Researcher: A lysine in a loop marks the site of interest on our target, the protein with UniProt accession Q9LSS7.

The target sequence is: MGNTSDDDKILSYEDVVLRRSDLDILNGPIFLNDRVIEFYLSFLSTVHSSTTISLIPPSIAFWISNCPDTEYLKDFMKPLNLRDKDLLILPVNDNSNVEVAEGGLHWSLLVYYKEANTFVHHDSYMGVNRWSAKQLFKAVSPFVSNGDASYKECTDTPQQKNGYDCGVFLLATARVICEWFSSGGMKNRDELWFANVKETVPDLVNHLREEILALIKKLMSESVSK

The starting antibody Fv is: VH: QVQLQESGPGLVKPSQTLSLTCSFSGFSLSTYGVGVGWIRQPSGKGLEWLAYIYWDDDKSYNPSLKSRLTISKDTSKNQVSLKITSVTAADTAVYFCARYPASTFDYWGQGTLVTVSS VL: DIQMTQSTSSLSASVGDRVTITCRASQRISNYLSWYQQKPGKAVKLLIYYASSLQSGVPSRFSGSGSGTDYTLTISSLQQEDFATYFCQQSYSTPYTFGQGTKLEIK

Predicted structure:
């Protein structure tokens, strides 16, 4: 019984350890946690294996936006080599207070595209994460540009219809943007990835929980059969 | 300037089908991420959500009424319709339509009274 | 279904008073809570979304707070035009549900 029954480790994938309770989160009408988000971002990093794409883990993005010491931030950021990246995918969470026992309640996505020197914020609940996204933008911008990158809120971002799918929108949007970039991206500079996100994410979010569940089960099976 | 206006029959007899139309301006259901929902309020009582329909034709209904409700849209006319079958006196209410982006009803119509009476 | 409870059905207050209206959800709703104002003969008006975000065009004397299951609407300095009924609504999951309403009467 106890607290260990739902904490059973079911998969190690890259630097992420998934547990039984993470499957329950994917099945339910429940807010996605940091582990599921980090898992899928790590998976996308493997699928779009490029030295010029970086998908930042939620814990790292949160730490970057909340670091109070600019010198410590510089030391932390240096090994990440963000200046060498053409595309950055940064999860945004509305938890700005490290004293709150529970983390943030809303996920969104901040994306940096070097060729446009632009940060774009995608929020599936328009306006909620604007402050948090701007804090992350201000913290990251000096390390990818000389602080002169533009910031844009994408008003065409697909909008969630319930209170628990913001993480699914984050992951679906990140996936579509990675696919756009890997398919040559630069040829669609007039609108970047905005049309692709607008056209693809709504259908994708209807099935993404099932896709992630199926992926986890496949990876669990592959781990055993070795 | 987003505006919504409800229209309906005013009076409906029991067992008949109630048909309501929401006509709106200042936005379109071809606009990404936007929907229209229906809410009703019986006299002196609280608000009850009935249904919504989204730009991509995704629909949701209040389970307590689902078997009796049909929501549809005509994007070219900027209209959303709601039908309630087999009405009773319990369906007497003011009916509102409202714009539904991102999990909230940000603009509402003024409402239309529908009375179910024999 | 998620039940939304506004324990106070009616309040009386004077212009200039600070007024608070409370709303409790039957389960955690992750701040997916909106506040609405309804005046007789007028369209319903959205005041607050995501528990604390002020809707465009709404006076700054309105504010929202709370988390988990307990949420509050505050009017910092009551004005004559604030006479209305106030409803909370959860948007965490369908069916979307509203509180019973709190009627604010100004003396």
């Amino acid at each position: 019984m106890g607290n260990t029954s739902d904490d059973d480790k079911i998969l190690s994938y890259e630097d992420v350890v998934l547990r039984r309770s993470d499957l329950d989160i994917l099945n339910g009408p429940i807010f996605l946690n940091d582990r599921v988000i980090e898992f899928y971002l790590s998976f996308l990093s493997t699928v779009h294996s490029s030295t010029t794409i970086s998908l930042i883990p939620p814990s790292i993005a949160f730490w970057i936006s909340n670091c109070p010491d600019t010198e410590y931030l510089k030391d932390f950021m240096k090994p990440l080599n963000l200046r060498d990246k053409d595309l950055l995918i940064l999860p945004v969470n509305d938890n700005s207070n490290v004293e709150v026992a529970e983390g943030g309640l809303h996920w969104s996505l901040l994306v940096y595209y070097k060729e446009a020197n632009t940060f774009v914020h995608h929020d599936s609940y328009m306006g909620v994460n604007r402050w948090s996204a701007k804090q992350l933008f201000k913290a990251v911008s000096p390390f990818v540009s000389n602080g002169d990158a533009s910031y844009k809120e994408c008003t065409d971002t697909p909008q969630q219809k319930n209170g628990y799918d913001c993480g699914v929108f984050l992951l679906a949007t990140a996936r579509v943007i990675c696919e756009w970039f890997s398919s040559g991206g630069m040829k669609n500079r007039d609108e970047l990835w905005f049309a692709n996100v607008k056209e693809t994410v709504p259908d994708l979010v209807n099935h993404l929980r099932e896709e992630i569940l199926a992926l986890i089960k496949k990876l669990m099976s592959e781990s055993v059969s070795k | 300037q987003v505006q919504l206006q409800e229209s309906g029959p005013g009076l409906v007899k029991p067992s008949q089908t109630l048909s309501l139309t929401c006509s709106f301006s200042g936005f379109s259901l071809s606009t990404y991420g936007v929907g229209v929902g229906w809410i009703r309020q019986p006299s002196g009582k609280g608000l009850e959500w009935l249904a919504y329909i989204y730009w991509d034709d995704d629909k949701s209904y209040n389970p307590s009424l689902k078997s009796r409700l049909t929501i549809s849209k005509d994007t070219s006319k900027n209209q959303v319709s709601l039908k309630i079958t087999s009405v009773t006196a319990a369906d007497t209410a003011v009916y509102f339509c409202a714009r539904y982006p991102a999990s909230t009803f940000d603009y509402w119509g003024q409402g239309t009274l529908v009375t179910v009476s024999s | 279904d998620i039940q939304m409870t506004q324990s106070t059905s009616s309040l009386s207050a004077s212009v200039g008073d600070r007024v608070t209206i409370t709303c409790r959800a039957s389960q955690r709703i992750s701040n997916y809570l909106s506040w609405y104002q309804q005046k007789p003969g007028k369209a319903v008006k959205l005041l607050i979304y995501y528990a604390s975000s002020l809707q465009s065009g709404v006076p700054s004397r309105f504010s929202g707070s709370g988390s988990g299951t307990d949420y509050t609407l505050t009017i910092s300095s009551l004005q004559q035009e604030d006479f209305a009924t106030y409803f909370c609504q959860q948007s965490y999951s369908t069916p979307y549900t509203f509180g019973q309403g709190t009627k604010l009467e100004i003396k």

How should I read the results?

Modeller: Every structure and every effect on binding is a computed judgement from a model's assessment of the interface, not a measurement. Numbering runs sequentially along each chain.

Researcher: The first candidate combines heavy-chain Y32->M in CDR-H1 with light-chain Y32->T in CDR-L1. What happens?

Modeller: The starting design has no reliable placement on the target, so neither tyrosine has assignable contacts. Predicted binding stays just as poor. The candidate cannot be placed either, and the start is kept.

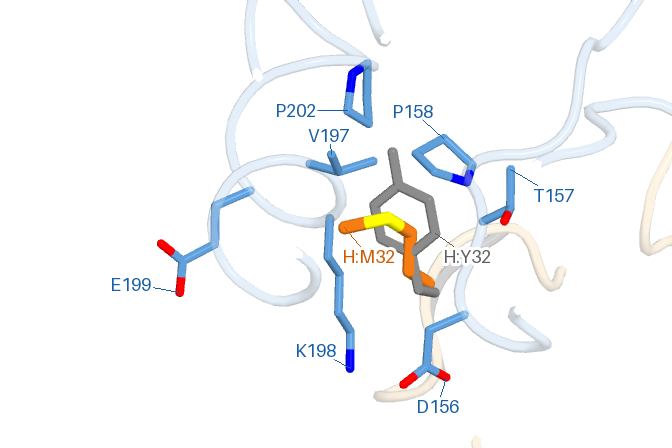
Heavy-chain Y32->M, old side chain gray and new orange, with target residues including D156, K198 and P202 in blue. Each close-up shows one of several predicted models, with close polar atoms joined by dashes; a bond that most other predictions lack is treated as absent in the text.

Researcher: What about heavy-chain Y32->S with heavy-chain S60->Y in CDR-H2?

Modeller: Binding is predicted to be no better. Removing one aromatic ring and adding another leaves the placement unresolved, so neither substitution stays.

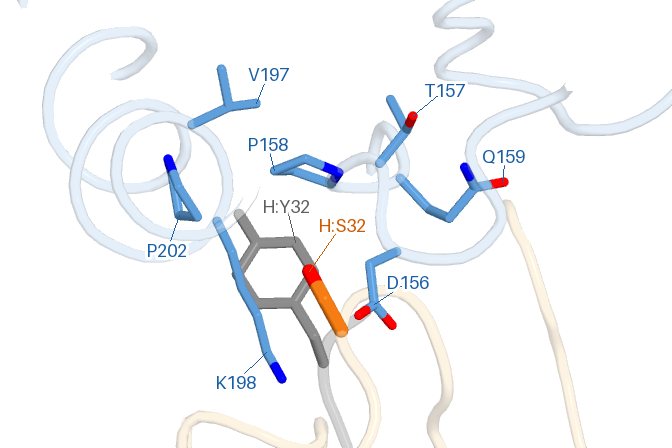
Heavy-chain Y32->S, with target residues including D156, Q159 and K198.

Researcher: And heavy-chain S103->H in CDR-H3 with light-chain Y92->S in CDR-L3?

Modeller: This pair is predicted to bind as poorly as the start, which remains our reference. There are still no dependable contacts to interpret.

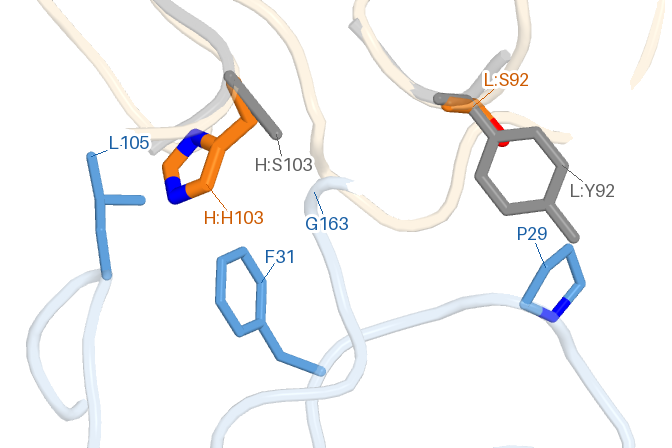
Light-chain Y92->S and heavy-chain S103->H, with the old binder overlaid on the new pose beside target P29, F31, L105 and G163.

Researcher: Suppose heavy-chain Y32->S comes with heavy-chain D56->Y in CDR-H2?

Modeller: Again, predicted binding is equally poor. Exchanging an acid for an aromatic here yields no settled arrangement, and the pair is dropped.

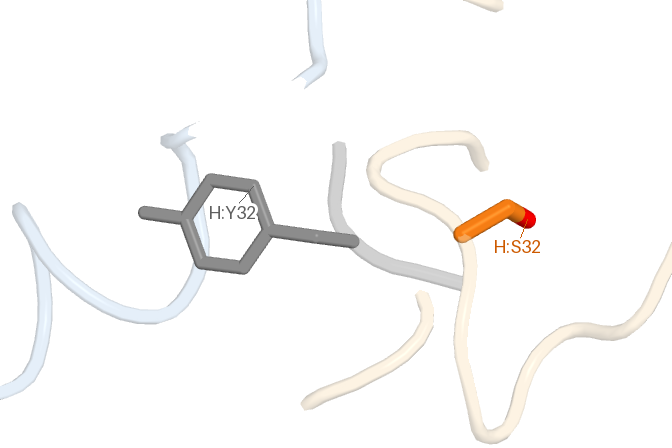
Heavy-chain Y32->S, with the old binder overlaid on the new pose and no target residue near enough to draw.

Researcher: How do heavy-chain Y32->S and S103->N fare alongside light-chain S30->T in CDR-L1?

Modeller: The old residues have no defined partners. This candidate is predicted to bind far more tightly and becomes the best design so far. Heavy-chain N103 rests against target Y125, K161 and N162, hydrogen bonding to the N162 backbone. Light-chain T30 grazes target G103, G104, L105 and G163, while heavy-chain S32 makes no consistent contact. The amide may help seat CDR-H3, but no substitution can be credited alone.

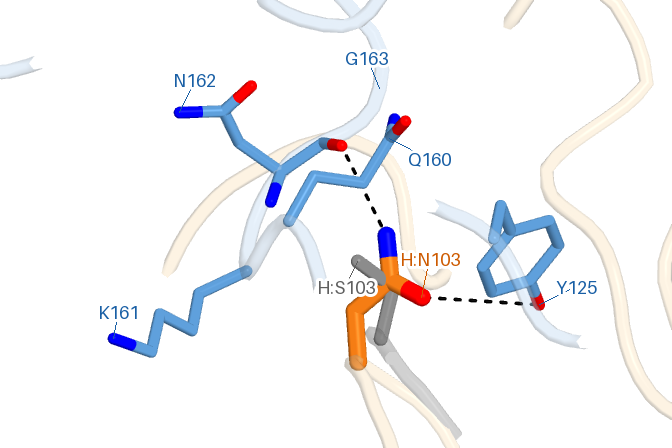
Heavy-chain S103->N, with target Y125, Q160, K161, N162 and G163.

Researcher: From there, what do heavy-chain S30->E and light-chain Y32->L do?

Modeller: Heavy-chain S30, in CDR-H1, only brushes target K198. Light-chain Y32 hydrogen bonds to target H106 and Q160 and lies against Y125 and G163. The candidate is predicted to bind far more weakly and is discarded. Its placement becomes uncertain again. Leucine lacks both the hydroxyl and the flat ring, a plausible cause, although the glutamate may contribute.

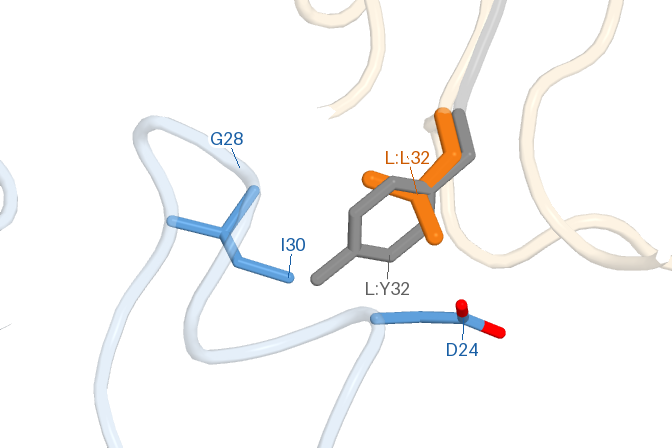
Light-chain Y32->L, with the old binder overlaid on the new pose beside target D24, G28 and I30.

Researcher: What about heavy-chain N103->S with light-chain N31->K in CDR-L1?

Modeller: Heavy-chain N103 holds that backbone bond to target N162, and light-chain N31 sits against target G103. Much tighter binding is predicted, making this the best design so far. The restored serine hydrogen bonds to target Y125 and still meets K161, while the new lysine has no stable partner. A small hydroxyl may fit beside Y125 better than an amide, though the substitutions are not separated. Since the start also has this serine, it cannot alone explain the progress from there.

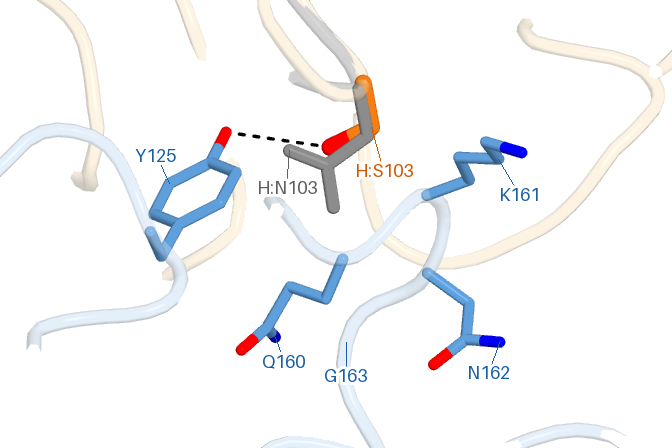
Heavy-chain N103->S, with target Y125, Q160, K161, N162 and G163.

Researcher: And light-chain K31->N together with light-chain A51->T in CDR-L2?

Modeller: Neither old residue engages the target consistently. Predicted binding is about the same, so neither substitution is kept. Light-chain N31 meets target L105, light-chain T51 finds no partner, and the heavy-chain T31 backbone loses a hydrogen bond to target K198. The gain and loss may cancel.

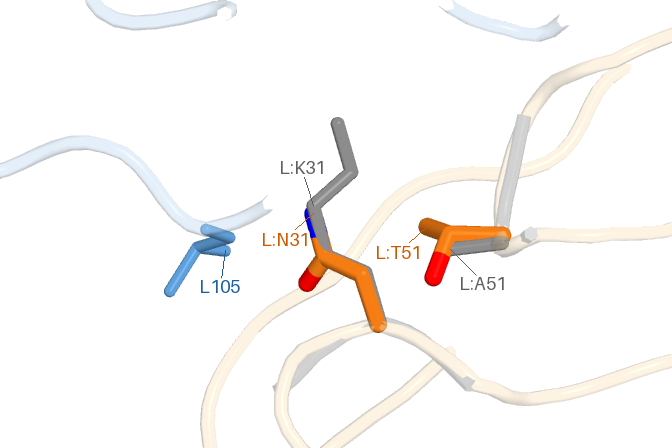
Light-chain K31->N and A51->T, with target L105.

Researcher: What follows from heavy-chain G33->S in CDR-H1 and light-chain T94->E in CDR-L3?

Modeller: Both positions begin without lasting contacts. The prediction hardly moves, and the best design so far stands. Heavy-chain S33 hydrogen bonds with target D156, light-chain E94 stays unengaged, and light-chain K31 reaches target L105. The heavy-chain T31 bond to target K198 disappears, perhaps offsetting those additions.

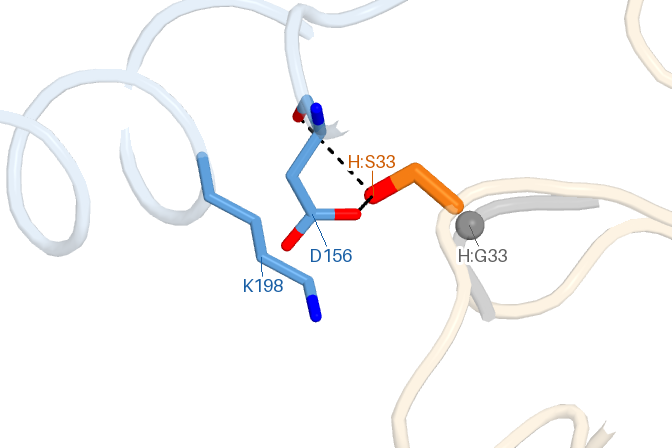
Heavy-chain G33->S, with target D156 and K198.

Researcher: What if heavy-chain G33->S accompanies light-chain K31->T and S93->N?

Modeller: Of the old residues, only light-chain S93 in CDR-L3 has a partner, skimming target Y164. This candidate is predicted to bind about as tightly and is set aside. Heavy-chain S33 bonds to target D156, light-chain T31 has no regular contact, and light-chain N93 grazes target N162 and Y164. Heavy-chain T31 again loses its bond to target K198, suggesting a similar trade.

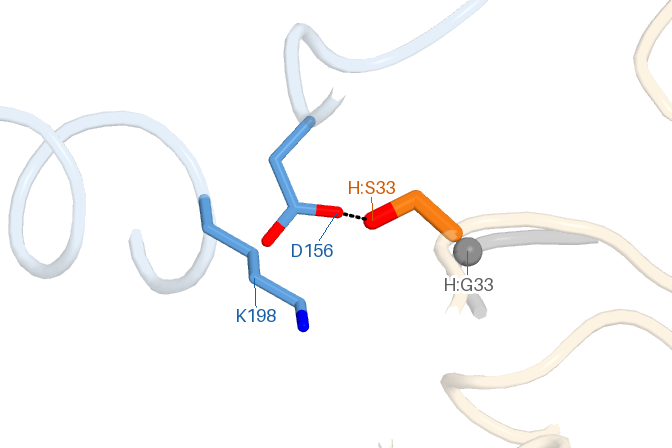
Heavy-chain G33->S, shown beside target D156 and K198.

Researcher: And light-chain S93->N alone?

Modeller: Replacing that serine at the edge of target Y164 leaves predicted binding essentially unchanged, so serine stays. The asparagine only brushes target N162 and Y164. Elsewhere, heavy-chain A102 exchanges contact with target M126 for Q159, and light-chain K31 meets target L105. The substituted position seems too peripheral for this swap to matter.

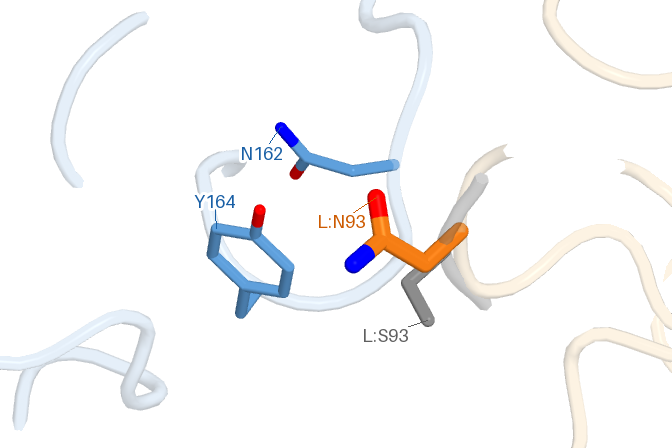
Light-chain S93->N, with target N162 and Y164.

Researcher: How about heavy-chain G33->S with heavy-chain D57->K in CDR-H2?

Modeller: Neither the glycine nor the aspartate has a steady partner. The pair is predicted to bind slightly more tightly, and both carry forward. Heavy-chain S33 hydrogen bonds to target D156, this time without loss of the bond to target K198, and light-chain K31 settles against target L105. Keeping both bonds may help. Heavy-chain K57 makes no persistent contact, but its reversed charge could act at a distance, so the credit is uncertain.

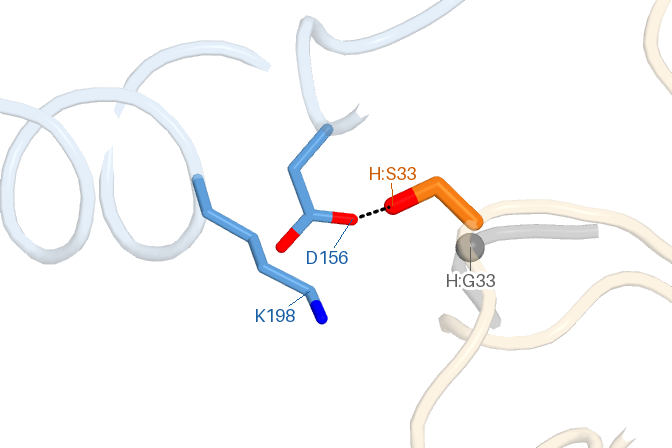
Heavy-chain G33->S, drawn with target D156 and K198.

Researcher: What happens with heavy-chain K57->D and Y100->L plus light-chain K31->N?

Modeller: Beforehand, heavy-chain K57 is unengaged, heavy-chain Y100 in CDR-H3 lies against target K161, and light-chain K31 touches target L105. No clear change in binding is predicted, and the substitutions are not retained. Heavy-chain D57 and L100 lack stable contacts, light-chain N31 still meets L105, and heavy-chain T104 gains a hydrogen bond to target Y125. That bond may compensate for the missing ring.

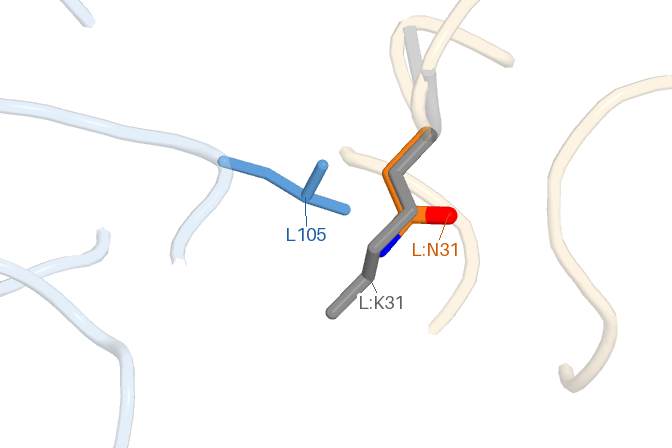
Light-chain K31->N, with target L105.

Researcher: What does light-chain Y50->W in CDR-L2 do?

Modeller: The tyrosine hydrogen bonds to target D94 and rests on Y125 and V128. With tryptophan, predicted binding is much the same, so tyrosine remains. The larger ring covers target D94, H106, Y125 and V128 without that hydrogen bond, and heavy-chain D56 reaches target P202. Broader packing may balance the lost polar interaction.

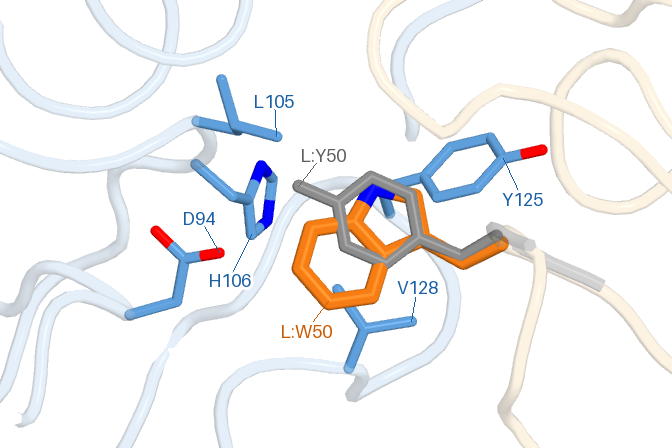
Light-chain Y50->W, with target D94, L105, H106, Y125 and V128.

Researcher: Which design is best overall?

Modeller: The one carrying heavy-chain Y32->S, G33->S and D57->K with light-chain S30->T and N31->K. It has a confidently modelled interface and is predicted to bind far more tightly than the start.

Its sequence is: VH: QVQLQESGPGLVKPSQTLSLTCSFSGFSLSTSSVGVGWIRQPSGKGLEWLAYIYWDKDKSYNPSLKSRLTISKDTSKNQVSLKITSVTAADTAVYFCARYPASTFDYWGQGTLVTVSS VL: DIQMTQSTSSLSASVGDRVTITCRASQRITKYLSWYQQKPGKAVKLLIYYASSLQSGVPSRFSGSGSGTDYTLTISSLQQEDFATYFCQQSYSTPYTFGQGTKLEIK

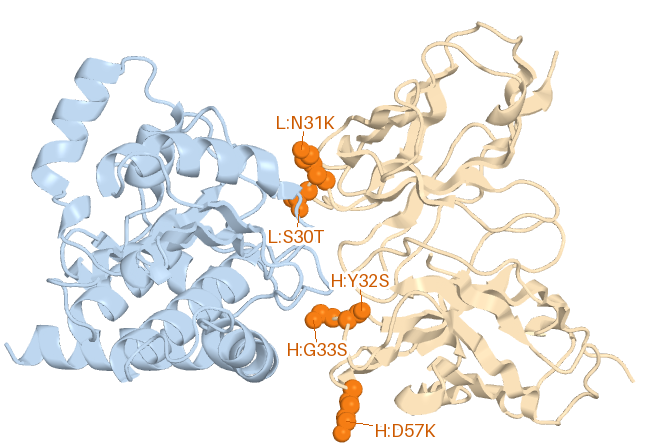
The whole final complex, target pale blue and binder pale orange, with side chains that differ from the start as orange spheres.

Researcher: So what does this target want from a binder?

Modeller: The predictions favor aromatics and an acid around target K161, suiting lysine's long hydrocarbon stem and charged tip. Heavy-chain Y52, Y54 and Y100 flank it, heavy-chain D58 forms a salt bridge, and light-chain Y96 bonds to its backbone. Heavy-chain Y100 appears replaceable, at least alongside other substitutions.

At target Y125, they favor small hydrogen-bonding side chains, namely heavy-chain S103 and light-chain S91, with rings nearby at light-chain 32 and 50. Nonpolar target M126 is covered by heavy-chain P101, A102 and T104 and light-chain Y49. Further out, heavy-chain W55 lies on target K198 and P202, light-chain Y92 meets target G163 and Y164, and light-chain R28 pairs with target E102. Most of these roles rest on modelled contacts alone.

Serine at heavy-chain 33 seems to suit target D156 when the neighbouring bond to target K198 survives. The predictions argue against combining leucine at light-chain 32 with glutamate at heavy-chain 30, and against assuming that an added contact means tighter binding, since it often comes with a loss elsewhere.